# Fitting a nanobody to a bacterial carrier domain

A phenylalanine projects from a helix of the target, with hydrophobic residues on one side of it and glutamates on the other. It marks the site studied here on a carrier domain-containing protein from Bacillota, whose sequence below may represent just one domain. The binder is a nanobody (VHH). All structures and binding effects described here are computed predictions, and none has been measured.

Target sequence: MTIREAILQKIRGYQFVSAPVTGKSNLYTDLGFDSLSFVGLLFQIEEEYGITFGIMEMELCLQVDNLIAMTERKVREQDGNHD

Starting nanobody: QVQLQESGGGLVMTGGSLRLSCAVSGRTSSLDAVAWFRQAPGKEREFVSGMFWILGTTYSADSVKDRFTISRDKTKNTVYLQMNSLKPEDTAVYYCAAGKLTTIRGFIKPEAYDYWGQGTQVTVSS

In silico complex, binder last:
């Protein structure tokens, strides 16, 4: 399963998410996330992939495409591989 | 260059409520987070609830998330912890902490915080 597919599946798994999830979705304004669920999602991704999000990256991760791209980049940097 | 002063602790019966205050003074513009930790005798400090300073995002430990609420009064530079439905296991010294974090994961780790208050005792009797 790709990182993109895995992250979309995690987001869709939240019970309060009823709208379609797209790359352009904002977790707060479009999908009903609150502070608890947003930080919880970030910790879940960090644990699954062994990556670390920086404080400066937090606001960007509210948009689904940015979260996916950030995760993909950090996994590549962790492995030392480029596409 | 940041000072923290906790208040509002005390003795309360099981099921009761308390509101803790943390007055934050000094050079607050560089802070990334303010959080509450607690320490029971013989135990390590544990994360209770915290706030990412700039974004305003909050996060609480699973054991308290349904009972404790963190909030902020920007005009007084004060952070509050509203503690409801208190249990004897909530008995601890509660510390306010502030810091400049590099990672989101550091938010829940006591070693990531630069400034600490003196603590306020909360005792919940059965």
């Amino acid at each position: 399963m790709t990182i993109r597919e895995a992250i979309l599946q995690k987001i869709r798994g939240y019970q309060f998410v009823s709208a379609p999830v797209t790359g352009k979705s904002n977790l707060y304004t479009d999908l009903g996330f609150d502070s608890l669920s947003f930080v919880g999602l970030l910790f879940q991704i960090e644990e699954e992939y062994g990556i670390t999000f920086g404080i400066m990256e937090m606001e960007l991760c509210l948009q689904v495409d940015n979260l996916i791209a950030m995760t993909e980049r950090k996994v590549r940097e962790q492995d030392g591989n480029h596409d | 260059q940041v000072q923290l002063q906790e208040s509002g602790g005390g003795l309360v019966m099981t099921g009761g409520s308390l509101r803790l205050s943390c007055a934050v003074s000094g050079r607050t513009s560089s802070l990334d987070a303010v959080a509450w930790f607690r320490q029971a005798p013989g135990k390590e400090r544990e994360f209770v609830s915290g706030m990412f300073w700039i974004l305003g995002t909050t996060y609480s430990a699973d054991s308290v998330k349904d009972r404790f609420t963190i909030s902020r009064d920007k005009t007084k530079n004060t952070v509050y912890l509203q503690m409801n439905s208190l249990k004897p296991e909530d008995t601890a010294v509660y510390y306010c902490a502030a810091g400049k974090l590099t990672t989101i994961r550091g938010f829940i780790k006591p070693e990531a915080y630069d400034y600490w208050g003196q603590g306020t005792q909360v005792t919940v009797s059965s």

Residues are numbered sequentially along each chain, without an antibody numbering scheme. In the starting model, the binder's CDR2 loop lies across target helix residues including L36, V39 and M58. CDR3 meets the phenylalanine, target F43, and runs alongside the target backbone from T52 to I55. Each round makes its changes in the incumbent, the best design so far.

## Round 1

What happens when CDR2 receives F52Y+Y59N?

Result: Predicted binding is reduced, and the starting design stays. Binder F52 originally rests against target I55 and M58, while binder Y59 covers target L36, V39 and F43. The variant cannot be placed reliably, so its contacts are unknown. Both changes add polarity at hydrophobic surfaces, and either could be responsible.

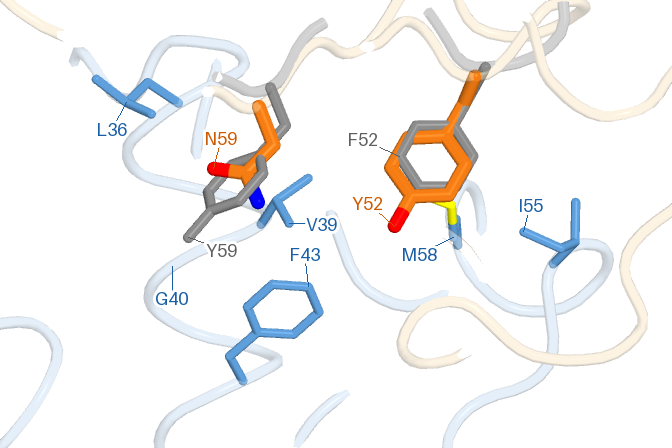
F52Y+Y59N with target L36, V39, G40, F43, I55 and M58, showing old side chains in gray, new ones in orange and target residues in blue. Here and below, any dashes link polar atoms that lie close in one sampled model; some don't hold up in repeat predictions, and the text doesn't count them.

## Round 2

How does the design fare with R105N in CDR3?

Result: The change is predicted to be deleterious and is dropped. Binder R105 forms a salt bridge with target E46. Asparagine is shorter and uncharged, so losing that pairing is a likely cause, although the new complex is too uncertain to inspect.

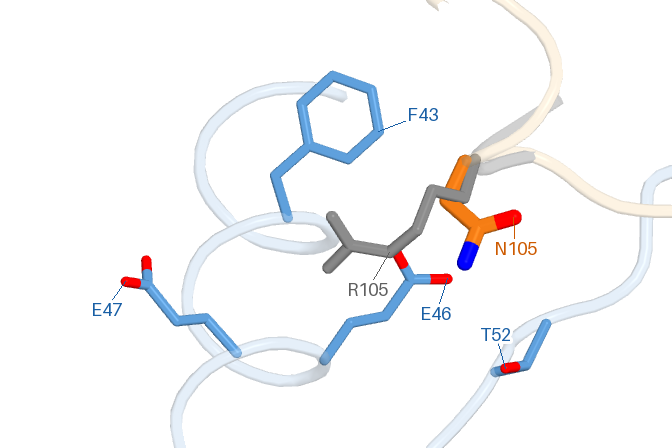
R105N beside target F43, E46, E47 and T52.

## Round 3

What does T102I+I108V do in CDR3?

Result: This variant is expected to be a weaker binder, so the incumbent stands. Binder T102 shares a backbone hydrogen bond with target I55, and binder I108 leans on target F43. No dependable arrangement emerges after the changes. Extra bulk at 102 or shorter reach at 108 might matter, but the pair does not separate them.

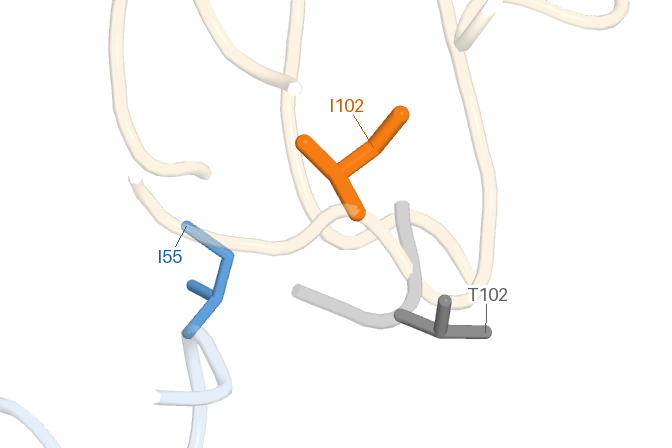
T102I next to target I55.

## Round 4

What follows from Y59T+T103I, which alters both CDR2 and CDR3?

Result: Predicted binding is reduced, and neither change is kept. In the incumbent, binder Y59 spans target L36, V39 and F43, and binder T103 touches target T52. The variant's contacts cannot be assigned with confidence. Threonine probably covers less of the helix than an aromatic ring does, though T103I may contribute too.

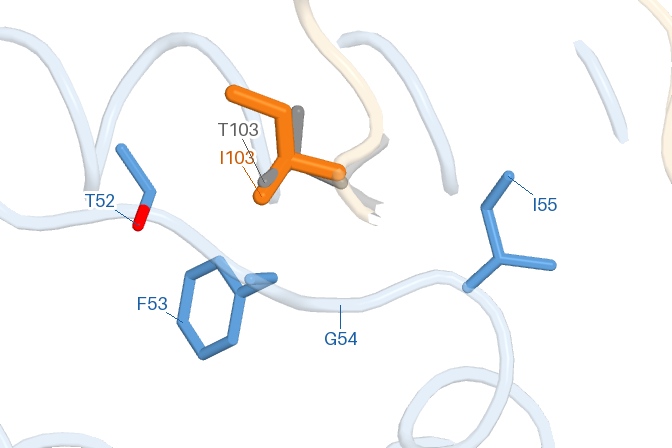
T103I alongside target T52, F53, G54 and I55.

## Round 5

How does the interface respond to T58Y in CDR2?

Result: Predicted binding is greatly improved, and T58Y enters the incumbent. Binder T58 only grazes target S35 and L36. Tyrosine settles against both, and a backbone hydrogen bond to S35 appears. Fuller coverage of this end of the helix plausibly outweighs the losses nearby, where binder L55 leaves target M58 and binder T57 leaves target S35.

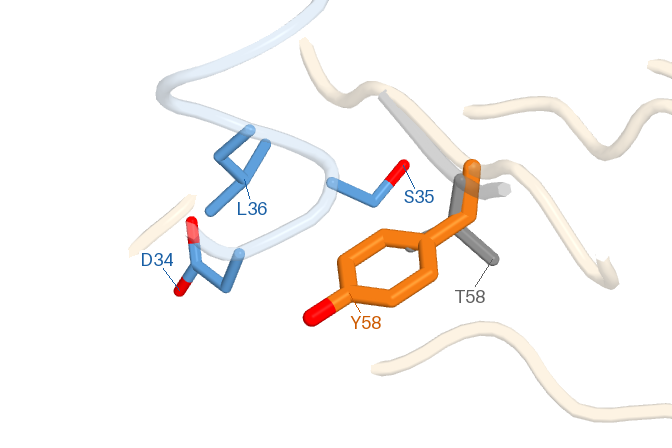
T58Y near target D34, S35 and L36.

## Round 6

What is the effect of I104V in CDR3?

Result: The change is predicted to be beneficial and is carried forward with T58Y. Like isoleucine, valine nestles among target L42, F43, F53, I55 and M58 and makes a backbone hydrogen bond with F53. Elsewhere, binder F52 loses touch with target M58. These contacts do not explain the gain, though the smaller side chain may fit the hydrophobic pocket with less strain.

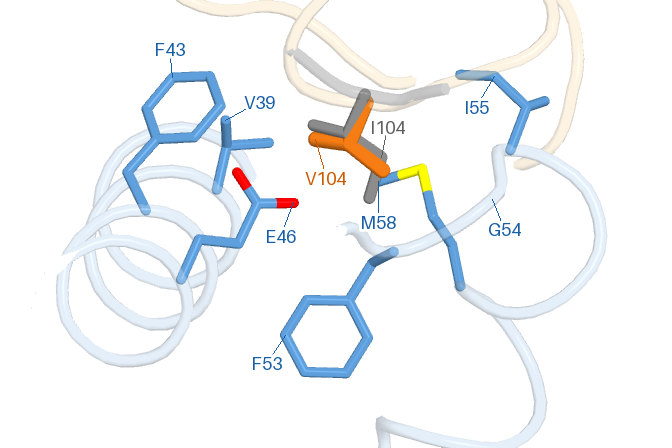
I104V among target V39, F43, E46, F53, I55 and M58.

## Round 7

What comes of T57F in CDR2?

Result: A weaker binder is expected, and threonine stays. Binder T57 touches only target M58, whereas phenylalanine reaches target Y28, F38, M58, E59 and L62. Binder D32, F52 and Y59 also gain contacts, but binder L55, L101 and V104 part from target E59, I55 and L42, respectively. The large ring may unsettle its neighbours, a reminder that touching more residues need not mean fitting better.

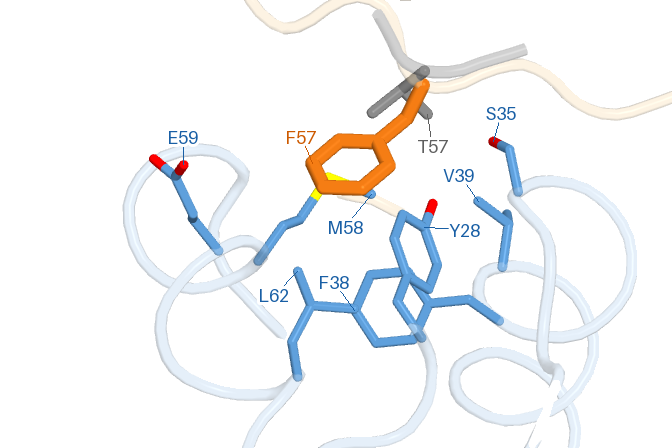
T57F with target Y28, F38, M58, E59 and L62.

## Round 8

How does T102G+F107L in CDR3 affect the design?

Result: Predicted binding is improved, and both changes join T58Y+I104V in the incumbent. Glycine keeps the backbone hydrogen bond to target I55, which needs no side chain. Binder position 107 makes no lasting target contact before or after.

Around them, binder D32, F52 and T57 pick up target I55, M58 and S35, respectively. Binder Y58 loses its hydrogen bond, and binder L101 and V104 draw away from target I55. The loop may settle more comfortably, but neither change can be credited alone.

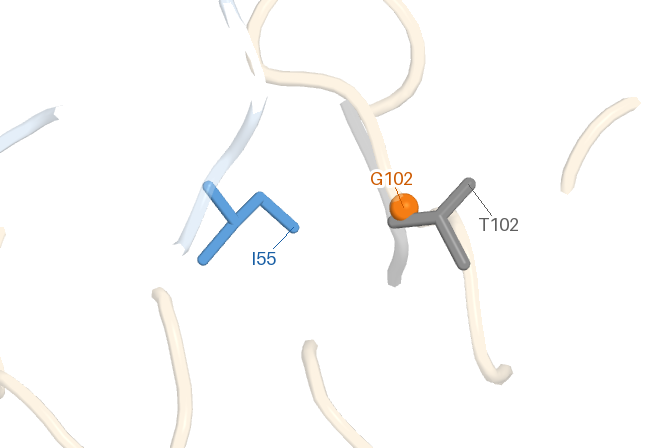
T102G next to target I55.

## Round 9

What happens with L55F in CDR2?

Result: The change is predicted to be neutral and is not adopted. Leucine lies against target M58, while phenylalanine meets target I55 and M56 instead. One hydrophobic contact surface appears to be traded for another of similar value.

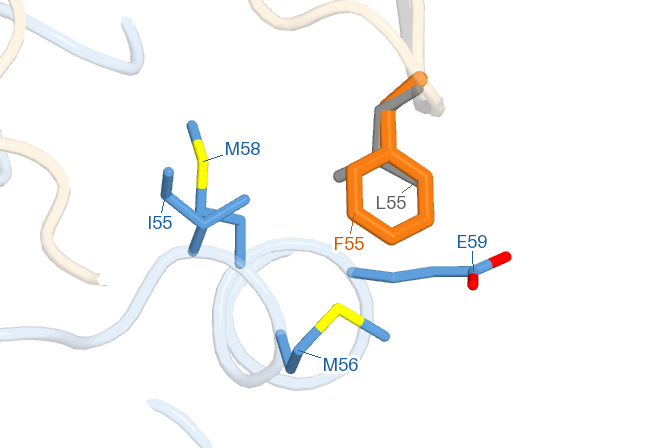
L55F beside target I55, M56, M58 and E59.

## Round 10

Where does Y58T+Y59E in CDR2 leave the design?

Result: Predicted binding is sharply reduced, and the incumbent holds. Binder Y58 sits against target S35, whereas threonine only brushes that region. At binder position 59, glutamate still meets target V39 and F43 but loses L36. Placing a charge on this hydrophobic patch is probably costly, though the reversal at 58 may share the blame.

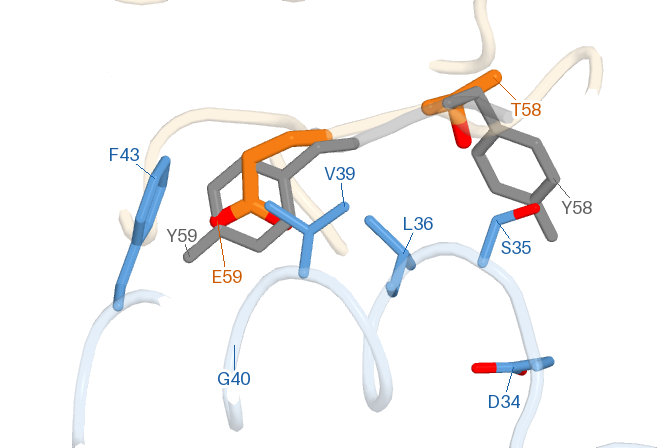
Y58T+Y59E with target S35, L36, V39, G40 and F43.

## Round 11

What does D32N do in CDR1?

Result: Predicted binding is essentially unchanged, so aspartate remains. Binder D32 rests on target I55, which asparagine scarcely reaches. Meanwhile, binder Y58 regains its hydrogen bond to target S35 and its contact with target L36, as binder T57 leaves S35. The negative charge at 32 seems dispensable.

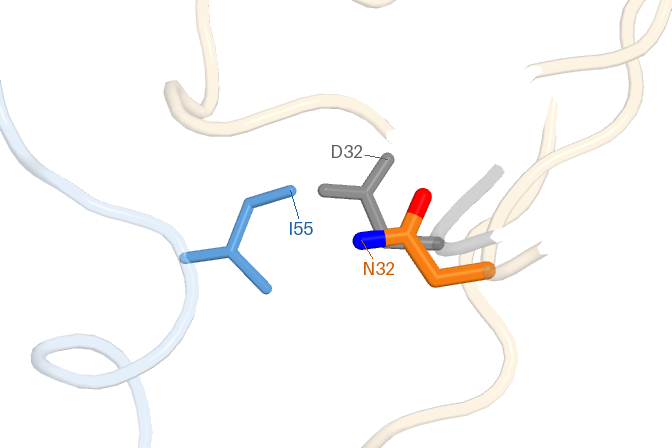
D32N near target I55.

## Round 12

How does Y59E+R105F, spanning CDR2 and CDR3, turn out?

Result: The variant is expected to be a much weaker binder and is discarded. In the incumbent, binder R105 forms salt bridges with target E46 and E47, lies against target F43 and hydrogen bonds to its backbone. Binder Y59 covers the adjoining hydrophobic patch. The new complex has no trustworthy geometry, but the chemistry suggests a double mismatch: charge arrives where the target is nonpolar and disappears where it is acidic.

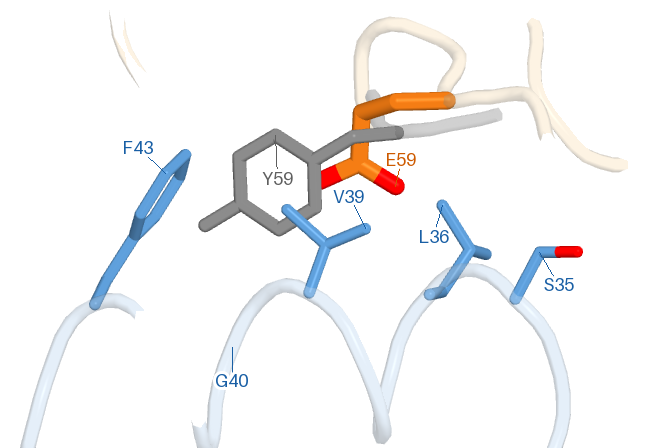
Y59E beside target S35, L36, V39, G40 and F43.

## Round 13

What is the consequence of T57G in CDR2?

Result: A neutral effect is predicted, and the incumbent is retained. Threonine contacts target S35 and M58, while glycine only skims S35. Binder L55 shifts from target M58 to I55, and binder Y58 recovers target L36 and the hydrogen bond to S35. Taken with round 7, this suggests that position 57 tolerates losing its side chain better than gaining a large ring.

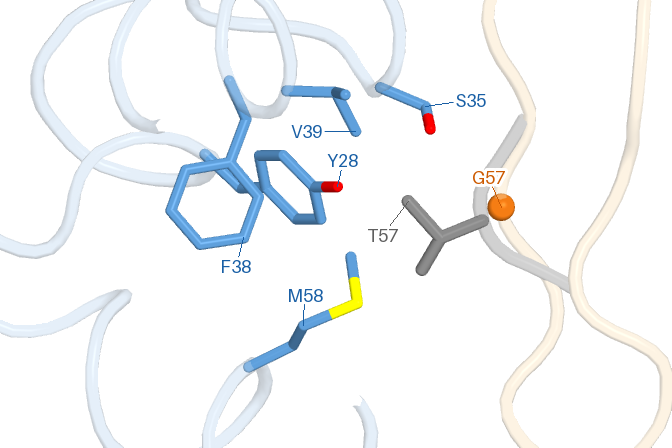
T57G with target Y28, S35, F38, V39 and M58.

## Round 14

What happens when Y58T+I108V alters CDR2 and CDR3 together?

Result: Predicted binding is about unchanged, and the pair is not kept. Threonine at 58 has only glancing contact with target S35, L36 and V39, while valine at 108 preserves the contact with target F43. Given round 5, a loss would seem likely, and the contacts do not explain its absence. Either I108V compensates, or binder Y58 matters less in this incumbent.

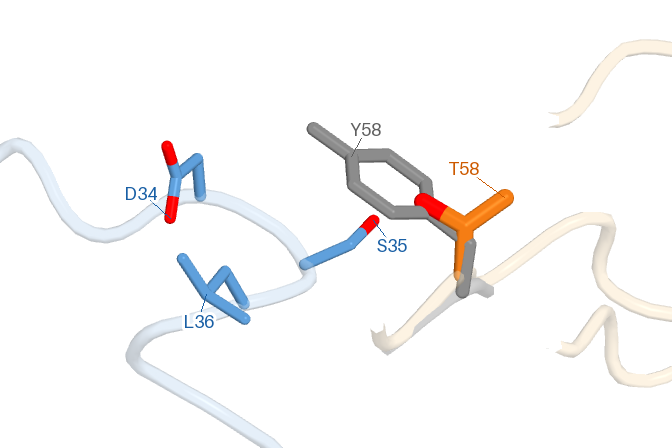
Y58T near target D34, S35 and L36.

## Round 15

How does the design respond to F52L in CDR2?

Result: The variant is expected to bind about as well as the incumbent, which stays. Leucine meets target I55 and M58 just as phenylalanine does. Binder I54 and V104 gain contact with target I55 as binder D32 loses it, and contacts around target S35 also shift. Hydrophobic character seems to be enough at 52, with or without a ring.

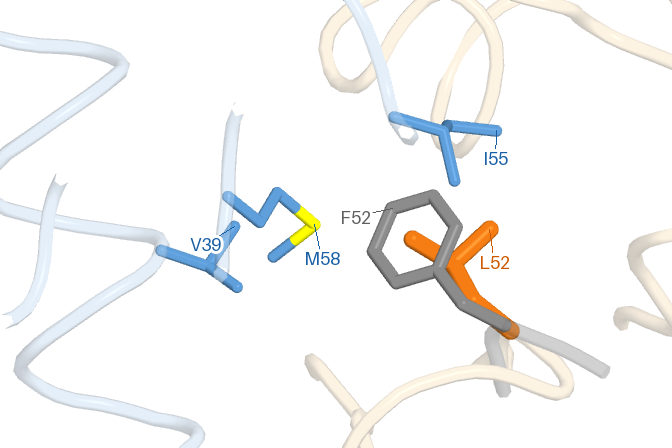
F52L among target V39, I55 and M58.

## Round 16

What does Y58T+G102I, in CDR2 and CDR3, bring?

Result: The pair is predicted to be deleterious and is set aside. At binder position 58, packing against target S35 gives way to a backbone hydrogen bond. Isoleucine at 102 retains the backbone bond to target I55, so the contacts offer little explanation. Its presence in round 3 as well hints that bulk at 102 is unfavorable, although neither round isolates it.

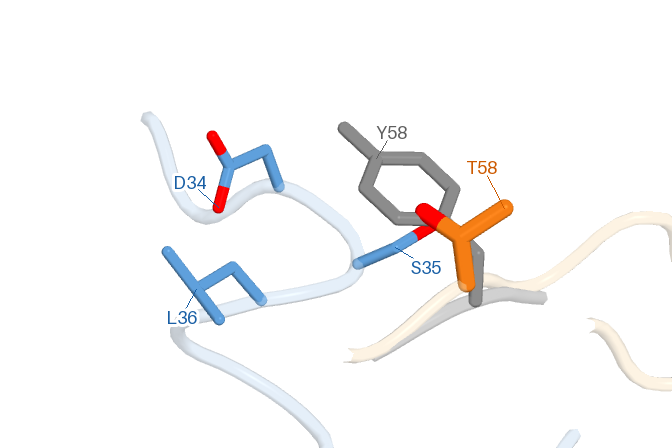
Y58T alongside target D34, S35 and L36.

## Round 17

What follows from G56N+Y59R in CDR2?

Result: Predicted binding is greatly reduced, leaving the incumbent in place. Binder position 56 hardly reaches target S35 with either residue. Arginine at 59 keeps target L36 and V39 and hydrogen bonds to the L36 backbone, but gives up F43. Binder I54 also gains contact with target I55. A positive charge may suit the hydrophobic patch as poorly as a negative one, though replacing glycine could also strain the loop.

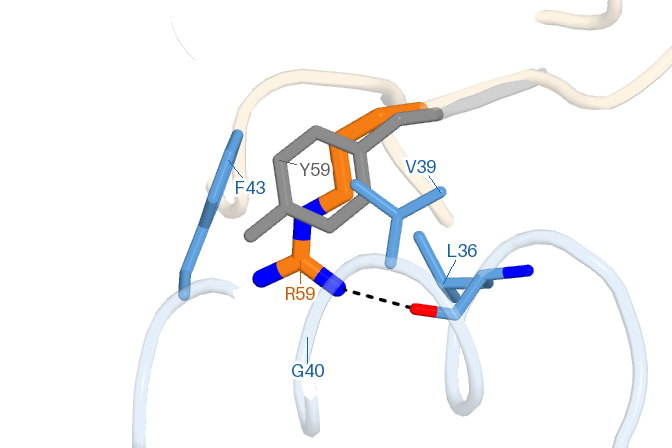
Y59R beside target L36, V39, G40 and F43.

## The overall best design

The best design is the incumbent from round 8, carrying T58Y+T102G+I104V+F107L. It is expected to be a much stronger binder than the starting nanobody, and its interface is modelled with confidence.

Final sequence: QVQLQESGGGLVMTGGSLRLSCAVSGRTSSLDAVAWFRQAPGKEREFVSGMFWILGTYYSADSVKDRFTISRDKTKNTVYLQMNSLKPEDTAVYYCAAGKLGTVRGLIKPEAYDYWGQGTQVTVSS

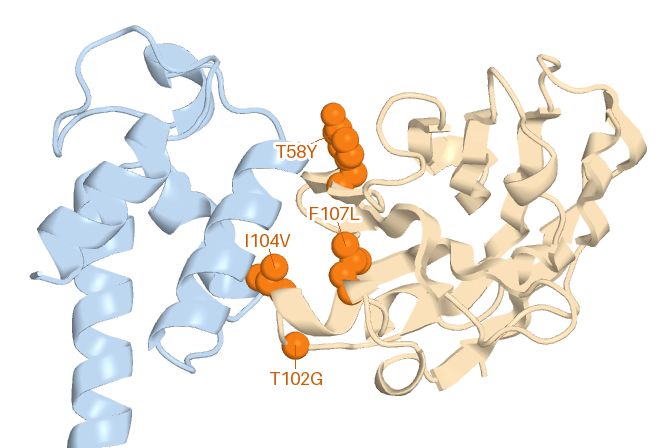
The whole final complex, with the target in pale blue, the binder in pale orange and the side chains that differ from the start as orange spheres.

## What this target wants from a binder

The predictions favor hydrophobic coverage around target F43, with a positive charge at its acidic edge. In CDR3, a compact valine at binder position 104 does better than isoleucine in the pocket of target L42, F43, F53 and M58. Binder R105 supplies the length and charge to pair with target E46 and E47, and an aliphatic residue at 108 flanks F43. The backbones of binder residues 102 and 104 hydrogen bond to target I55 and F53. Glycine is favored at 102, at least together with leucine at 107.

In CDR2, the predictions favor binder Y59 across target L36, V39 and F43. Every variant replacing it fares worse, although each carries a second change. Tyrosine at 58, against target S35, brings a large predicted gain when introduced, but can be given up in a later design alongside I108V. Binder positions 52 and 55 accept either leucine or phenylalanine, and 32 accepts aspartate or asparagine.

The models argue against a large ring at binder position 57 and against removing the arginine at 105. Less directly, they discourage charged or small polar residues at 59 and isoleucine at 102.